# Substitutions in a nanobody against a DMP19 domain protein

The target is the DNA mimic protein DMP19 C-terminal domain-containing protein from Prosthecobacter.

Target sequence, possibly a single domain: MIPILSIQGLDLEDPYFIFKLADRIAESVNVDDTPESAERLQALPQPWRYIAPLVAYYNEVNNGGHHQYFWNTQGVYRDLVAEGLKYYRAEAFERNYDEALRLYRPDLYDIAQGASYEAYDQASRADRFDQQDRCFYATRPKLTEVLSKEVREGKDGYQ

Starting nanobody (VHH): QVQLQESGGGLVQTGGSLRLSCKASGRLSDYKLVAWSRQAPGKQREFVASISRNGRLTYYSGSVKGRFTVSRDNAKETVYLQMNDLKPEDSAVYYCAASPFLFASVKEEDTWYWGRGTQVTVSS

Modelled complex:
Amino acid sequence: MIPILSIQGLDLEDPYFIFKLADRIAESVNVDDTPESAERLQALPQPWRYIAPLVAYYNEVNNGGHHQYFWNTQGVYRDLVAEGLKYYRAEAFERNYDEALRLYRPDLYDIAQGASYEAYDQASRADRFDQQDRCFYATRPKLTEVLSKEVREGKDGYQ
Amino acid sequence: QVQLQESGGGLVQTGGSLRLSCKASGRLSDYKLVAWSRQAPGKQREFVASISRNGRLTYYSGSVKGRFTVSRDNAKETVYLQMNDLKPEDSAVYYCAASPFLFASVKEEDTWYWGRGTQVTVSS
Repeated sequence: MIPILSIQGLDLEDPYFIFKLADRIAESVNVDDTPESAERLQALPQPWRYIAPLVAYYNEVNNGGHHQYFWNTQGVYRDLVAEGLKYYRAEAFERNYDEALRLYRPDLYDIAQGASYEAYDQASRADRFDQQDRCFYATRPKLTEVLSKEVREGKDGYQ
Repeated sequence: QVQLQESGGGLVQTGGSLRLSCKASGRLSDYKLVAWSRQAPGKQREFVASISRNGRLTYYSGSVKGRFTVSRDNAKETVYLQMNDLKPEDSAVYYCAASPFLFASVKEEDTWYWGRGTQVTVSS
């Protein structure tokens, strides 16, 4: 039984439907930014597994850039976000994210791999992701609008 | 609609601590996310920290990570921001906000119900 893997009850014309869908999915698999929650998302069918991590990525970058996104999530969704951007054909975001991944270092963002607040703070002051953040903020349509369009157009695959 | 009231602001010396409270007039459990933001004079409002309804997801801006802690007490309909090792650049009006969405961004301003704010001033 997986009633939360449906767009039933969502108004596809609601400008916030993608956020409501992301919430539904994240709650159903108890997203908690651990490797285990990434595994639970990866167990979902392909059109469902990417929505919550992509919306989370969008919100984290808007709140504090790629530096904050990687630190707050501990890099747990790196591959899900990359795969999701490709799956939904968000090409400008995909190219930009690929550049951000080349700059990602687990020793700066993953505490289990040696990250510390001092190293993180130093990397933050160096504006490590400045170019990727500026690109993200300038890209139109916004990532959530790209996702919304793709979900609406492929709605039969979400029933 | 929820009404939010921040408290606990004030004047503190560099290196000091403050604890802000955000009390809701209704049930915070009706909202999936509660966040703190701040605004210094002449600057845009910026994200500080957020906490999900069940407390399992906490997020922090890079400028406060390791120094600030967000927490919640659902029995008291209150969210807290513990601010340690305060710096002059932390001086701002701090706002509490609640969102019906689990993933909300301060740049999507109409997804939030904002409080009235409390002033924090950190002296050198």

The site is mostly helical. It includes acidic residues (Asp23, Glu27, Asp32, Asp33, Glu60), a nonpolar patch (Ala22, Ala26, Val55, Ala56) and several asparagines (Asn59, Asn62, Asn63, Asn72). The nanobody meets it with all three CDR loops and part of its framework. Numbering is sequential along each chain and follows no antibody scheme.

All structures and outcomes here are computed, and none has been checked by experiment. Each step alters the baseline, meaning the best design so far.

Step 1. R56K and P100K replace CDR2's Arg56 and CDR3's Pro100, which only graze target Asp32 and Asp23, respectively. The result is a better predicted binder and becomes the baseline. Lys56 rests against Asp32 and binder Leu57 gains contact with target Asp33, while Lys100 still just brushes Asp23. Lysines plausibly suit these acidic surroundings, but neither can be credited alone.

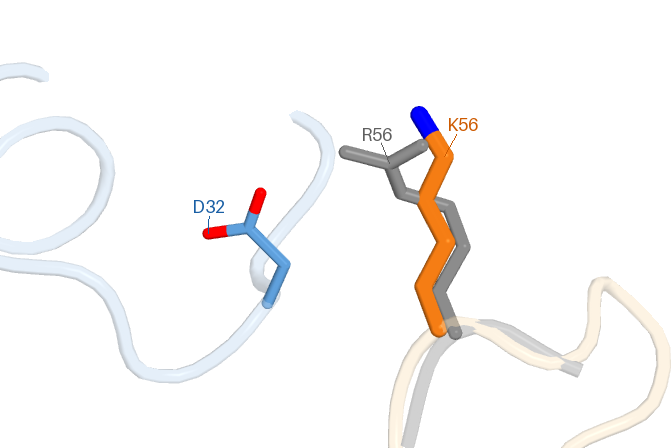
R56K beside target Asp32, with the old side chain in gray, the new one in orange and the target in blue. Dashes in these pictures mark polar contacts in a single prediction; the text counts only contacts that most of the models share.

Step 2. F103Q puts an amide in place of CDR3's Phe103, whose ring covers the target's nonpolar patch and whose backbone hydrogen-bonds to target Asn59. This makes a much poorer predicted binder, and the baseline stands. Gln103 adds hydrogen bonds to target Asp23 and Ala56 but leaves Ala22, Ala26 and Val55. The polar bonds apparently cannot repay the lost nonpolar packing.

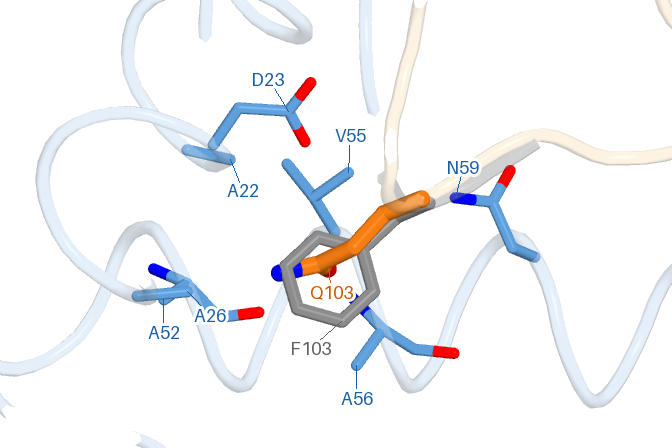
F103Q among target Ala22, Asp23, Ala26, Val55, Ala56 and Asn59.

Step 3. Y59W and F103R change both that phenylalanine and CDR2's Tyr59, which hydrogen-bonds to target Asp33 and lies against Asp33, Glu60 and Asn72. The pair yields a poorer predicted binder and is dropped. Trp59 keeps the hydrogen bond and the Asn72 contact. Arg103 forms salt bridges with Asp33 and Glu60 but abandons most of the patch, and binder Arg53 loses its salt bridge to target Glu27. Lost packing may outweigh the new charge pairs, though either substitution could be responsible.

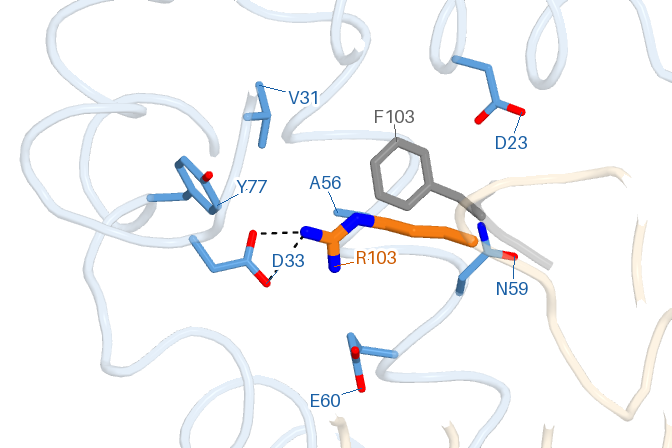
F103R with target Asp33, Ala56, Asn59 and Glu60.

Step 4. F103W enlarges the ring that lies on target Ala22, Ala26, Val55 and Ala56. The variant is a better predicted binder and is carried forward. Trp103 spans target Ala26, Val31, Ala52, Val55, Ala56 and Asn59. The patch's small side chains probably leave room for a larger aromatic group to bury more surface.

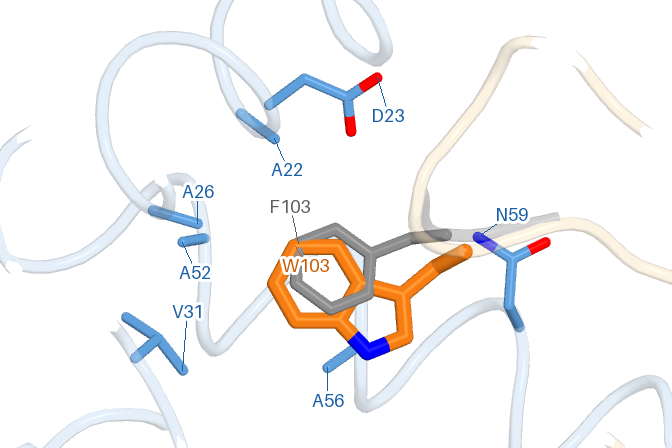
F103W with target Ala22, Ala26, Val31, Ala52, Ala56 and Asn59.

Step 5. Y59K replaces the tyrosine on target Asp33, Glu60 and Asn72, while D110Q replaces a CDR3 aspartate hydrogen-bonded to target Tyr16. Together they give a poorer predicted binder, so neither is kept. Lys59 makes salt bridges to Asp33 and Glu60 but lets go of Asn72, and Gln110 hardly reaches Tyr16. The missing ring, the missing hydrogen bond or both may cost more than the charge pairing returns.

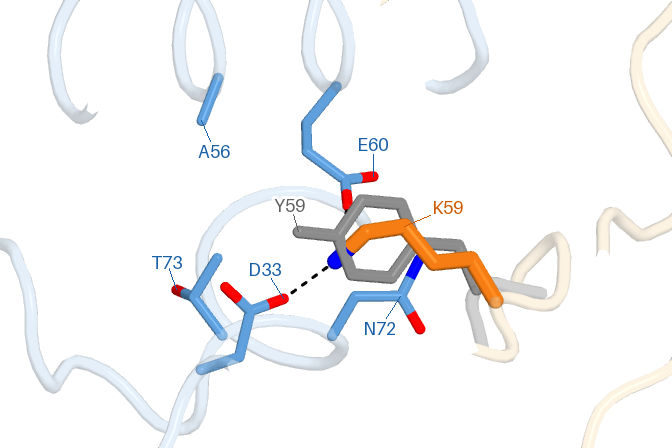
Y59K near target Asp33, Glu60 and Asn72.

Step 6. V106I and T111V alter CDR3, where Val106 hydrogen-bonds through its backbone to target Asn63 and Thr111 leans on target Tyr16. Predicted binding is essentially unchanged, and the baseline stays. Both contacts persist, presumably because a backbone bond depends little on the side chain and valine is shaped much like threonine.

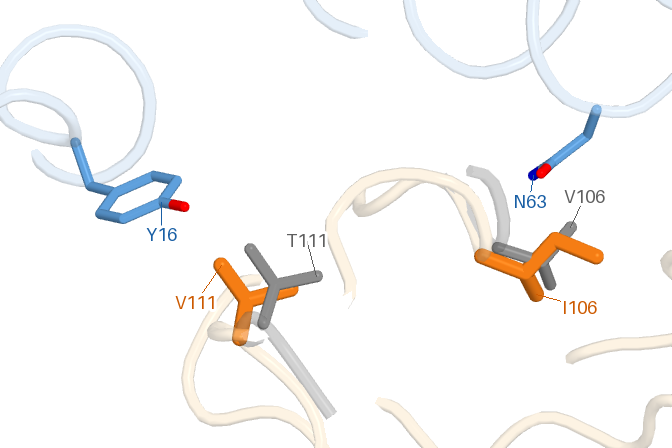
V106I and T111V with target Asn63 and Tyr16.

Step 7. L57Y puts an aromatic ring where CDR2's Leu57 rests on target Asp32 and Asp33. A much poorer predicted binder results and is set aside. Tyr57 retains only Asp32. Nearby, binder Arg53 loses its salt bridge to target Glu27, and binder Lys56 and Tyr59 lose their packing against Asp32 and Asp33, respectively. The ring seems to unseat this stretch of CDR2.

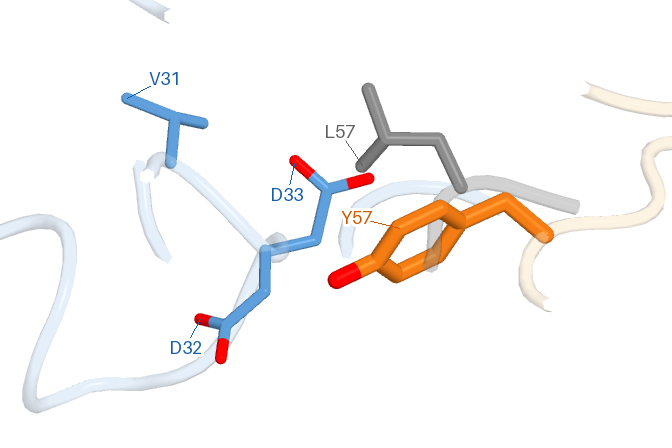
L57Y beside target Val31, Asp32 and Asp33.

Step 8. V106I returns, at the backbone contact with target Asn63, alongside W112Y, at a CDR3 tryptophan with no lasting target contact. This is a comparable predicted binder and is not adopted. Ile106 keeps the backbone bond and Tyr112 finds no partner, so the target probably sees little difference.

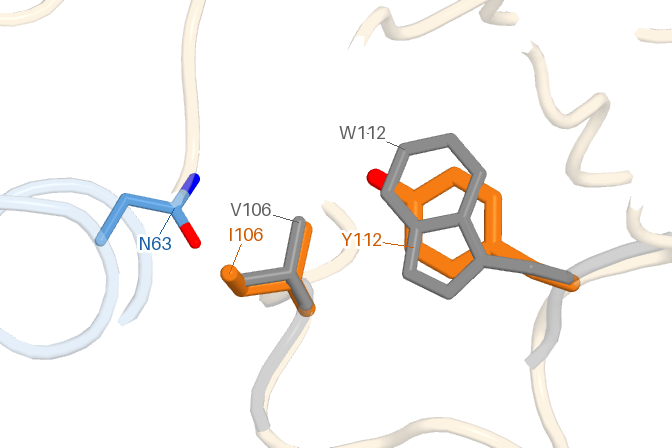
V106I and W112Y with target Asn63.

Step 9. L57H swaps the leucine on target Asp32 and Asp33 for a compact polar ring. The design is a far poorer predicted binder, and leucine stays. His57 touches only Asp32, and the same neighboring CDR2 contacts vanish as with tyrosine. Since rings of different sizes behave alike, leucine's branched aliphatic shape may be what seats the loop.

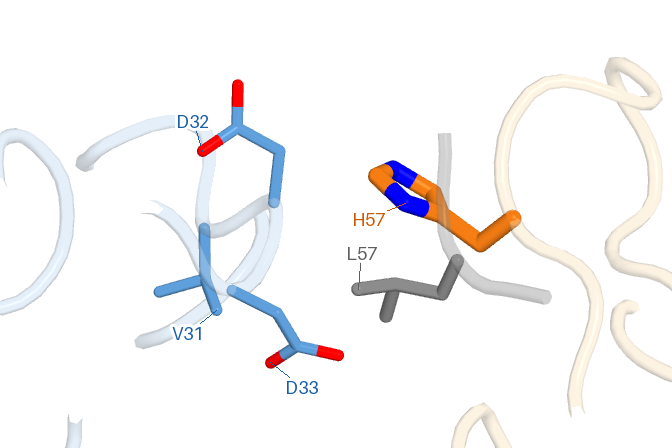
L57H beside target Val31, Asp32 and Asp33.

Step 10. V34M lengthens a CDR1 residue that has no stable contact with the target. The variant is neither a better nor a poorer predicted binder, and the baseline holds. Met34 also stays off the interface, which likely explains the tolerance, although binder Asp110 gains some packing against target Tyr16.

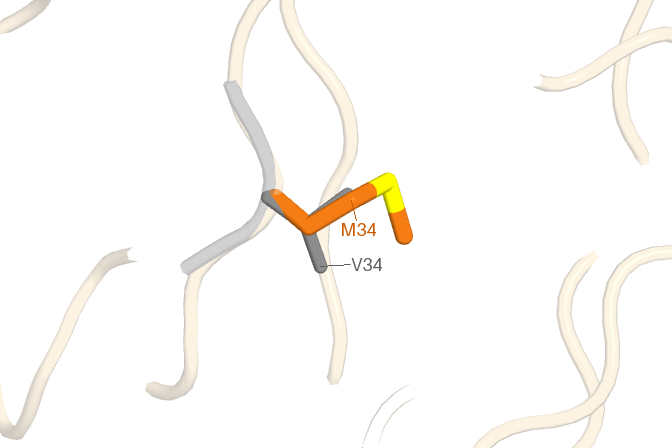
V34M, with no target residue near enough to draw.

Step 11. Y59V puts a small nonpolar side chain where tyrosine hydrogen-bonds to target Asp33 and touches Glu60 and Asn72. It produces a much poorer predicted binder and is discarded. Val59 contacts target Gln68 and Asn72 but neither acid, and binder Arg53, Lys56 and Leu57 each lose a contact. Tyrosine's reach and hydroxyl probably help anchor CDR2.

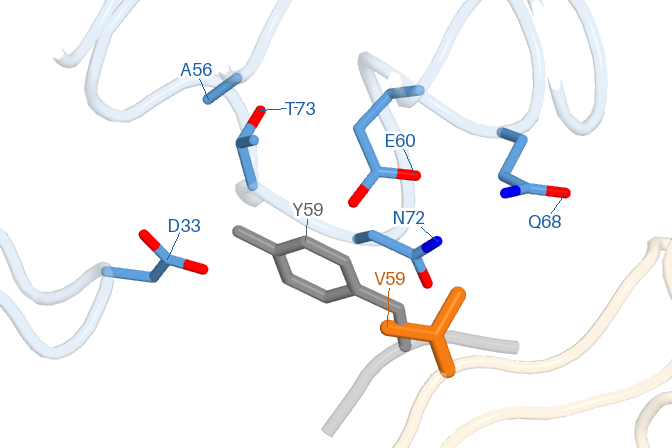
Y59V with target Asp33, Glu60, Gln68 and Asn72.

Step 12. S105N changes a CDR3 serine that holds target Asn59 through a backbone hydrogen bond. The outcome is a better predicted binder, which becomes the baseline. Asn105 keeps that bond, adds a side-chain hydrogen bond to Asn59, and nestles against target Asn59 and Asn62. An amide can both donate and accept hydrogen bonds, which likely suits this asparagine-rich surface.

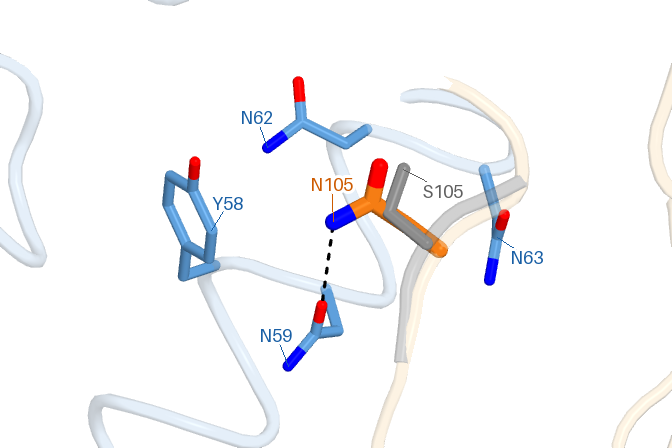
S105N among target Tyr58, Asn59, Asn62 and Asn63.

Step 13. W103N brings asparagine to the position where tryptophan covers the target's nonpolar patch, Val31 and Ala52 included. This is a far poorer predicted binder and goes no further. The variant cannot be placed reliably on the target, so its contacts are unknown. Like glutamine, asparagine is probably too small and polar for the patch.

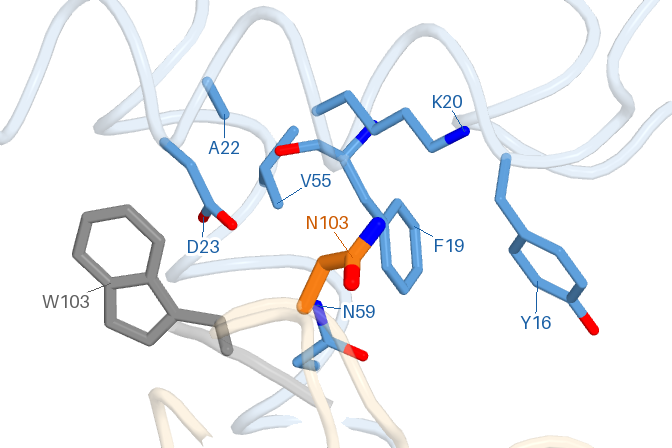
W103N laid onto the baseline's pose, near target Phe19, Ala22, Asp23, Val55 and Asn59.

Step 14. W103Y exchanges the tryptophan on that patch for tyrosine. The two designs are about equal as predicted binders, and tryptophan remains. Tyr103 keeps target Ala26, Val55, Ala56 and Asn59 while giving up Ala22, Val31 and Ala52, and binder Lys32 gains packing against target Glu27. An aromatic ring over the core of the patch seems to matter more than those outer contacts.

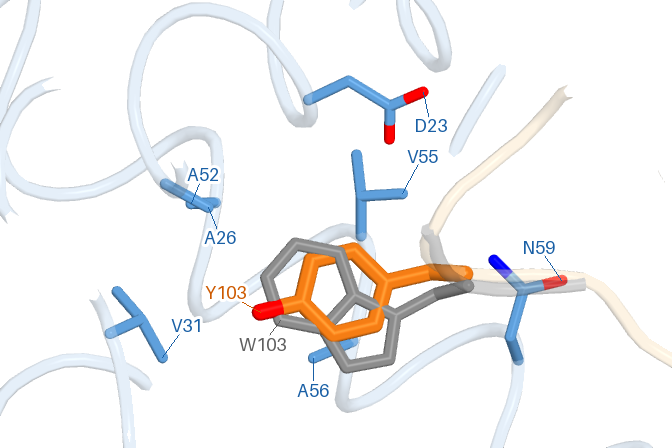
W103Y with target Ala26, Val31, Ala52, Val55, Ala56 and Asn59.

Step 15. L57K places a positive charge where leucine meets target Asp32 and Asp33, and A104H enlarges a CDR3 alanine whose backbone bonds to target Asn63. The combination is a much poorer predicted binder and is dropped. No dependable model of the complex emerges, so contacts cannot explain the result. Losing leucine was costly before, but His104 may contribute.

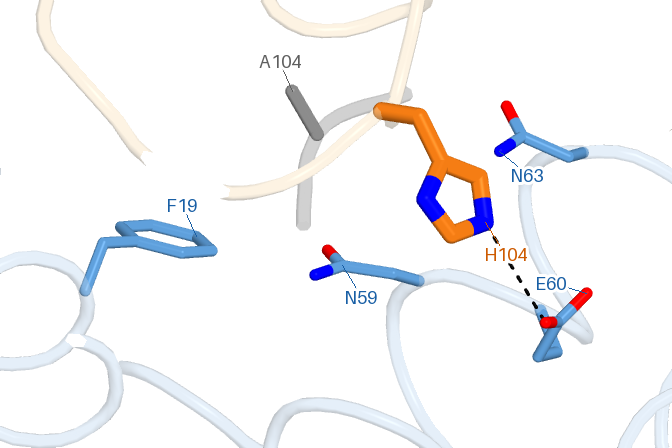
A104H near target Phe19, Asn59, Glu60 and Asn63.

Step 16. W103I makes the residue on the target's patch aliphatic, and T111G removes the side chain touching target Tyr16. The baseline is retained, as this is a far poorer predicted binder. Its placement is too uncertain to assign contacts. Isoleucine may lack the broad face of a ring, or glycine may loosen CDR3, and the two effects cannot be separated.

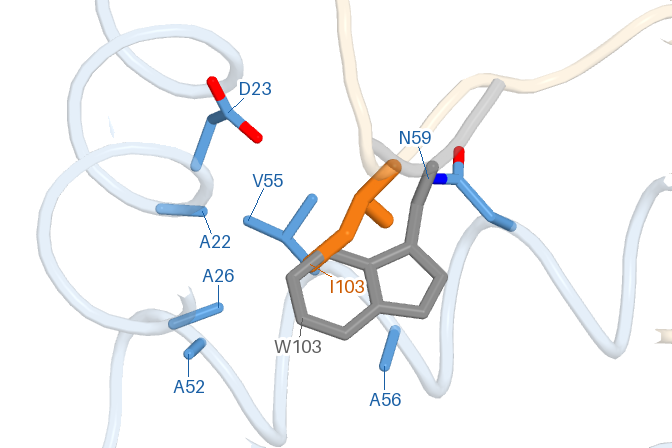
W103I with target Ala22, Ala26, Ala52, Val55 and Ala56.

Step 17. N105T puts a branched, hydroxyl-bearing side chain in place of the amide engaging target Asn59 and Asn62. It gives a much poorer predicted binder, so asparagine is kept. Thr105 touches Asn62 and hydrogen-bonds to target Asn63, but both bonds to Asn59 disappear. Binder Glu108 and Asp110 also lose packing against target Tyr58 and Tyr16. Serine held the backbone bond, so threonine's branching may be shifting the loop.

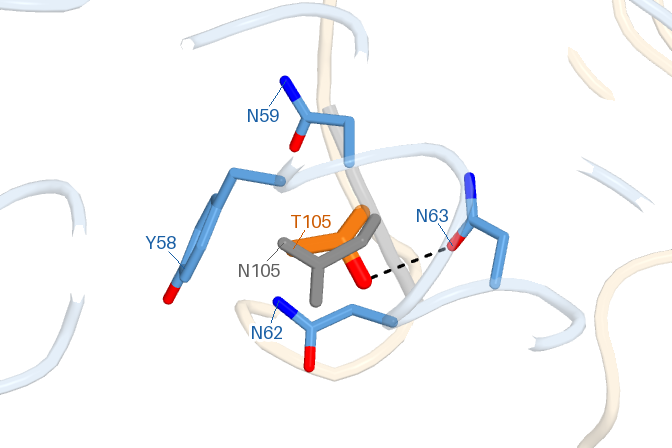
N105T among target Tyr58, Asn59, Asn62 and Asn63.

The best design overall carries R56K, P100K, F103W and S105N. It is a far better predicted binder than the starting nanobody, and its interface is modelled with confidence.

Final sequence: QVQLQESGGGLVQTGGSLRLSCKASGRLSDYKLVAWSRQAPGKQREFVASISRNGKLTYYSGSVKGRFTVSRDNAKETVYLQMNDLKPEDSAVYYCAASKFLWANVKEEDTWYWGRGTQVTVSS

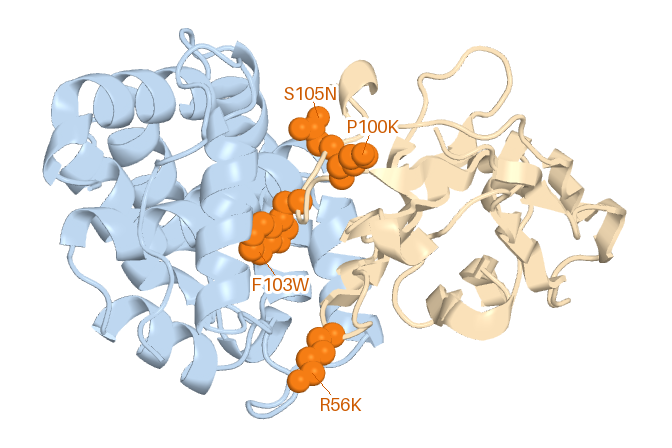
The final complex, with the target in pale blue, the binder in pale orange and the substituted side chains as orange spheres.

In the binder's CDR3, the predictions favor a large aromatic residue at 103, tryptophan or tyrosine, over the target's nonpolar patch. They also favor asparagine at 105, facing target Asn59 and Asn62, within a stretch whose backbone bonds to target Asp23, Asn59 and Asn63. In CDR2 they favor leucine at 57 and tyrosine at 59 against target Asp32 and Asp33, with the salt bridge from binder Arg53 to target Glu27 intact. Binder Lys56 and Lys100 are supported only as a pair, and the mild changes tried at 34, 106, 111 and 112 make little difference.

The predictions disfavor amides at binder position 103, rings at 57, valine at 59 and threonine at 105. Although the site is acidic, they also disfavor the variants that trade an aromatic residue at 59 or 103 for new salt bridges, with the caveat that each carries a second substitution.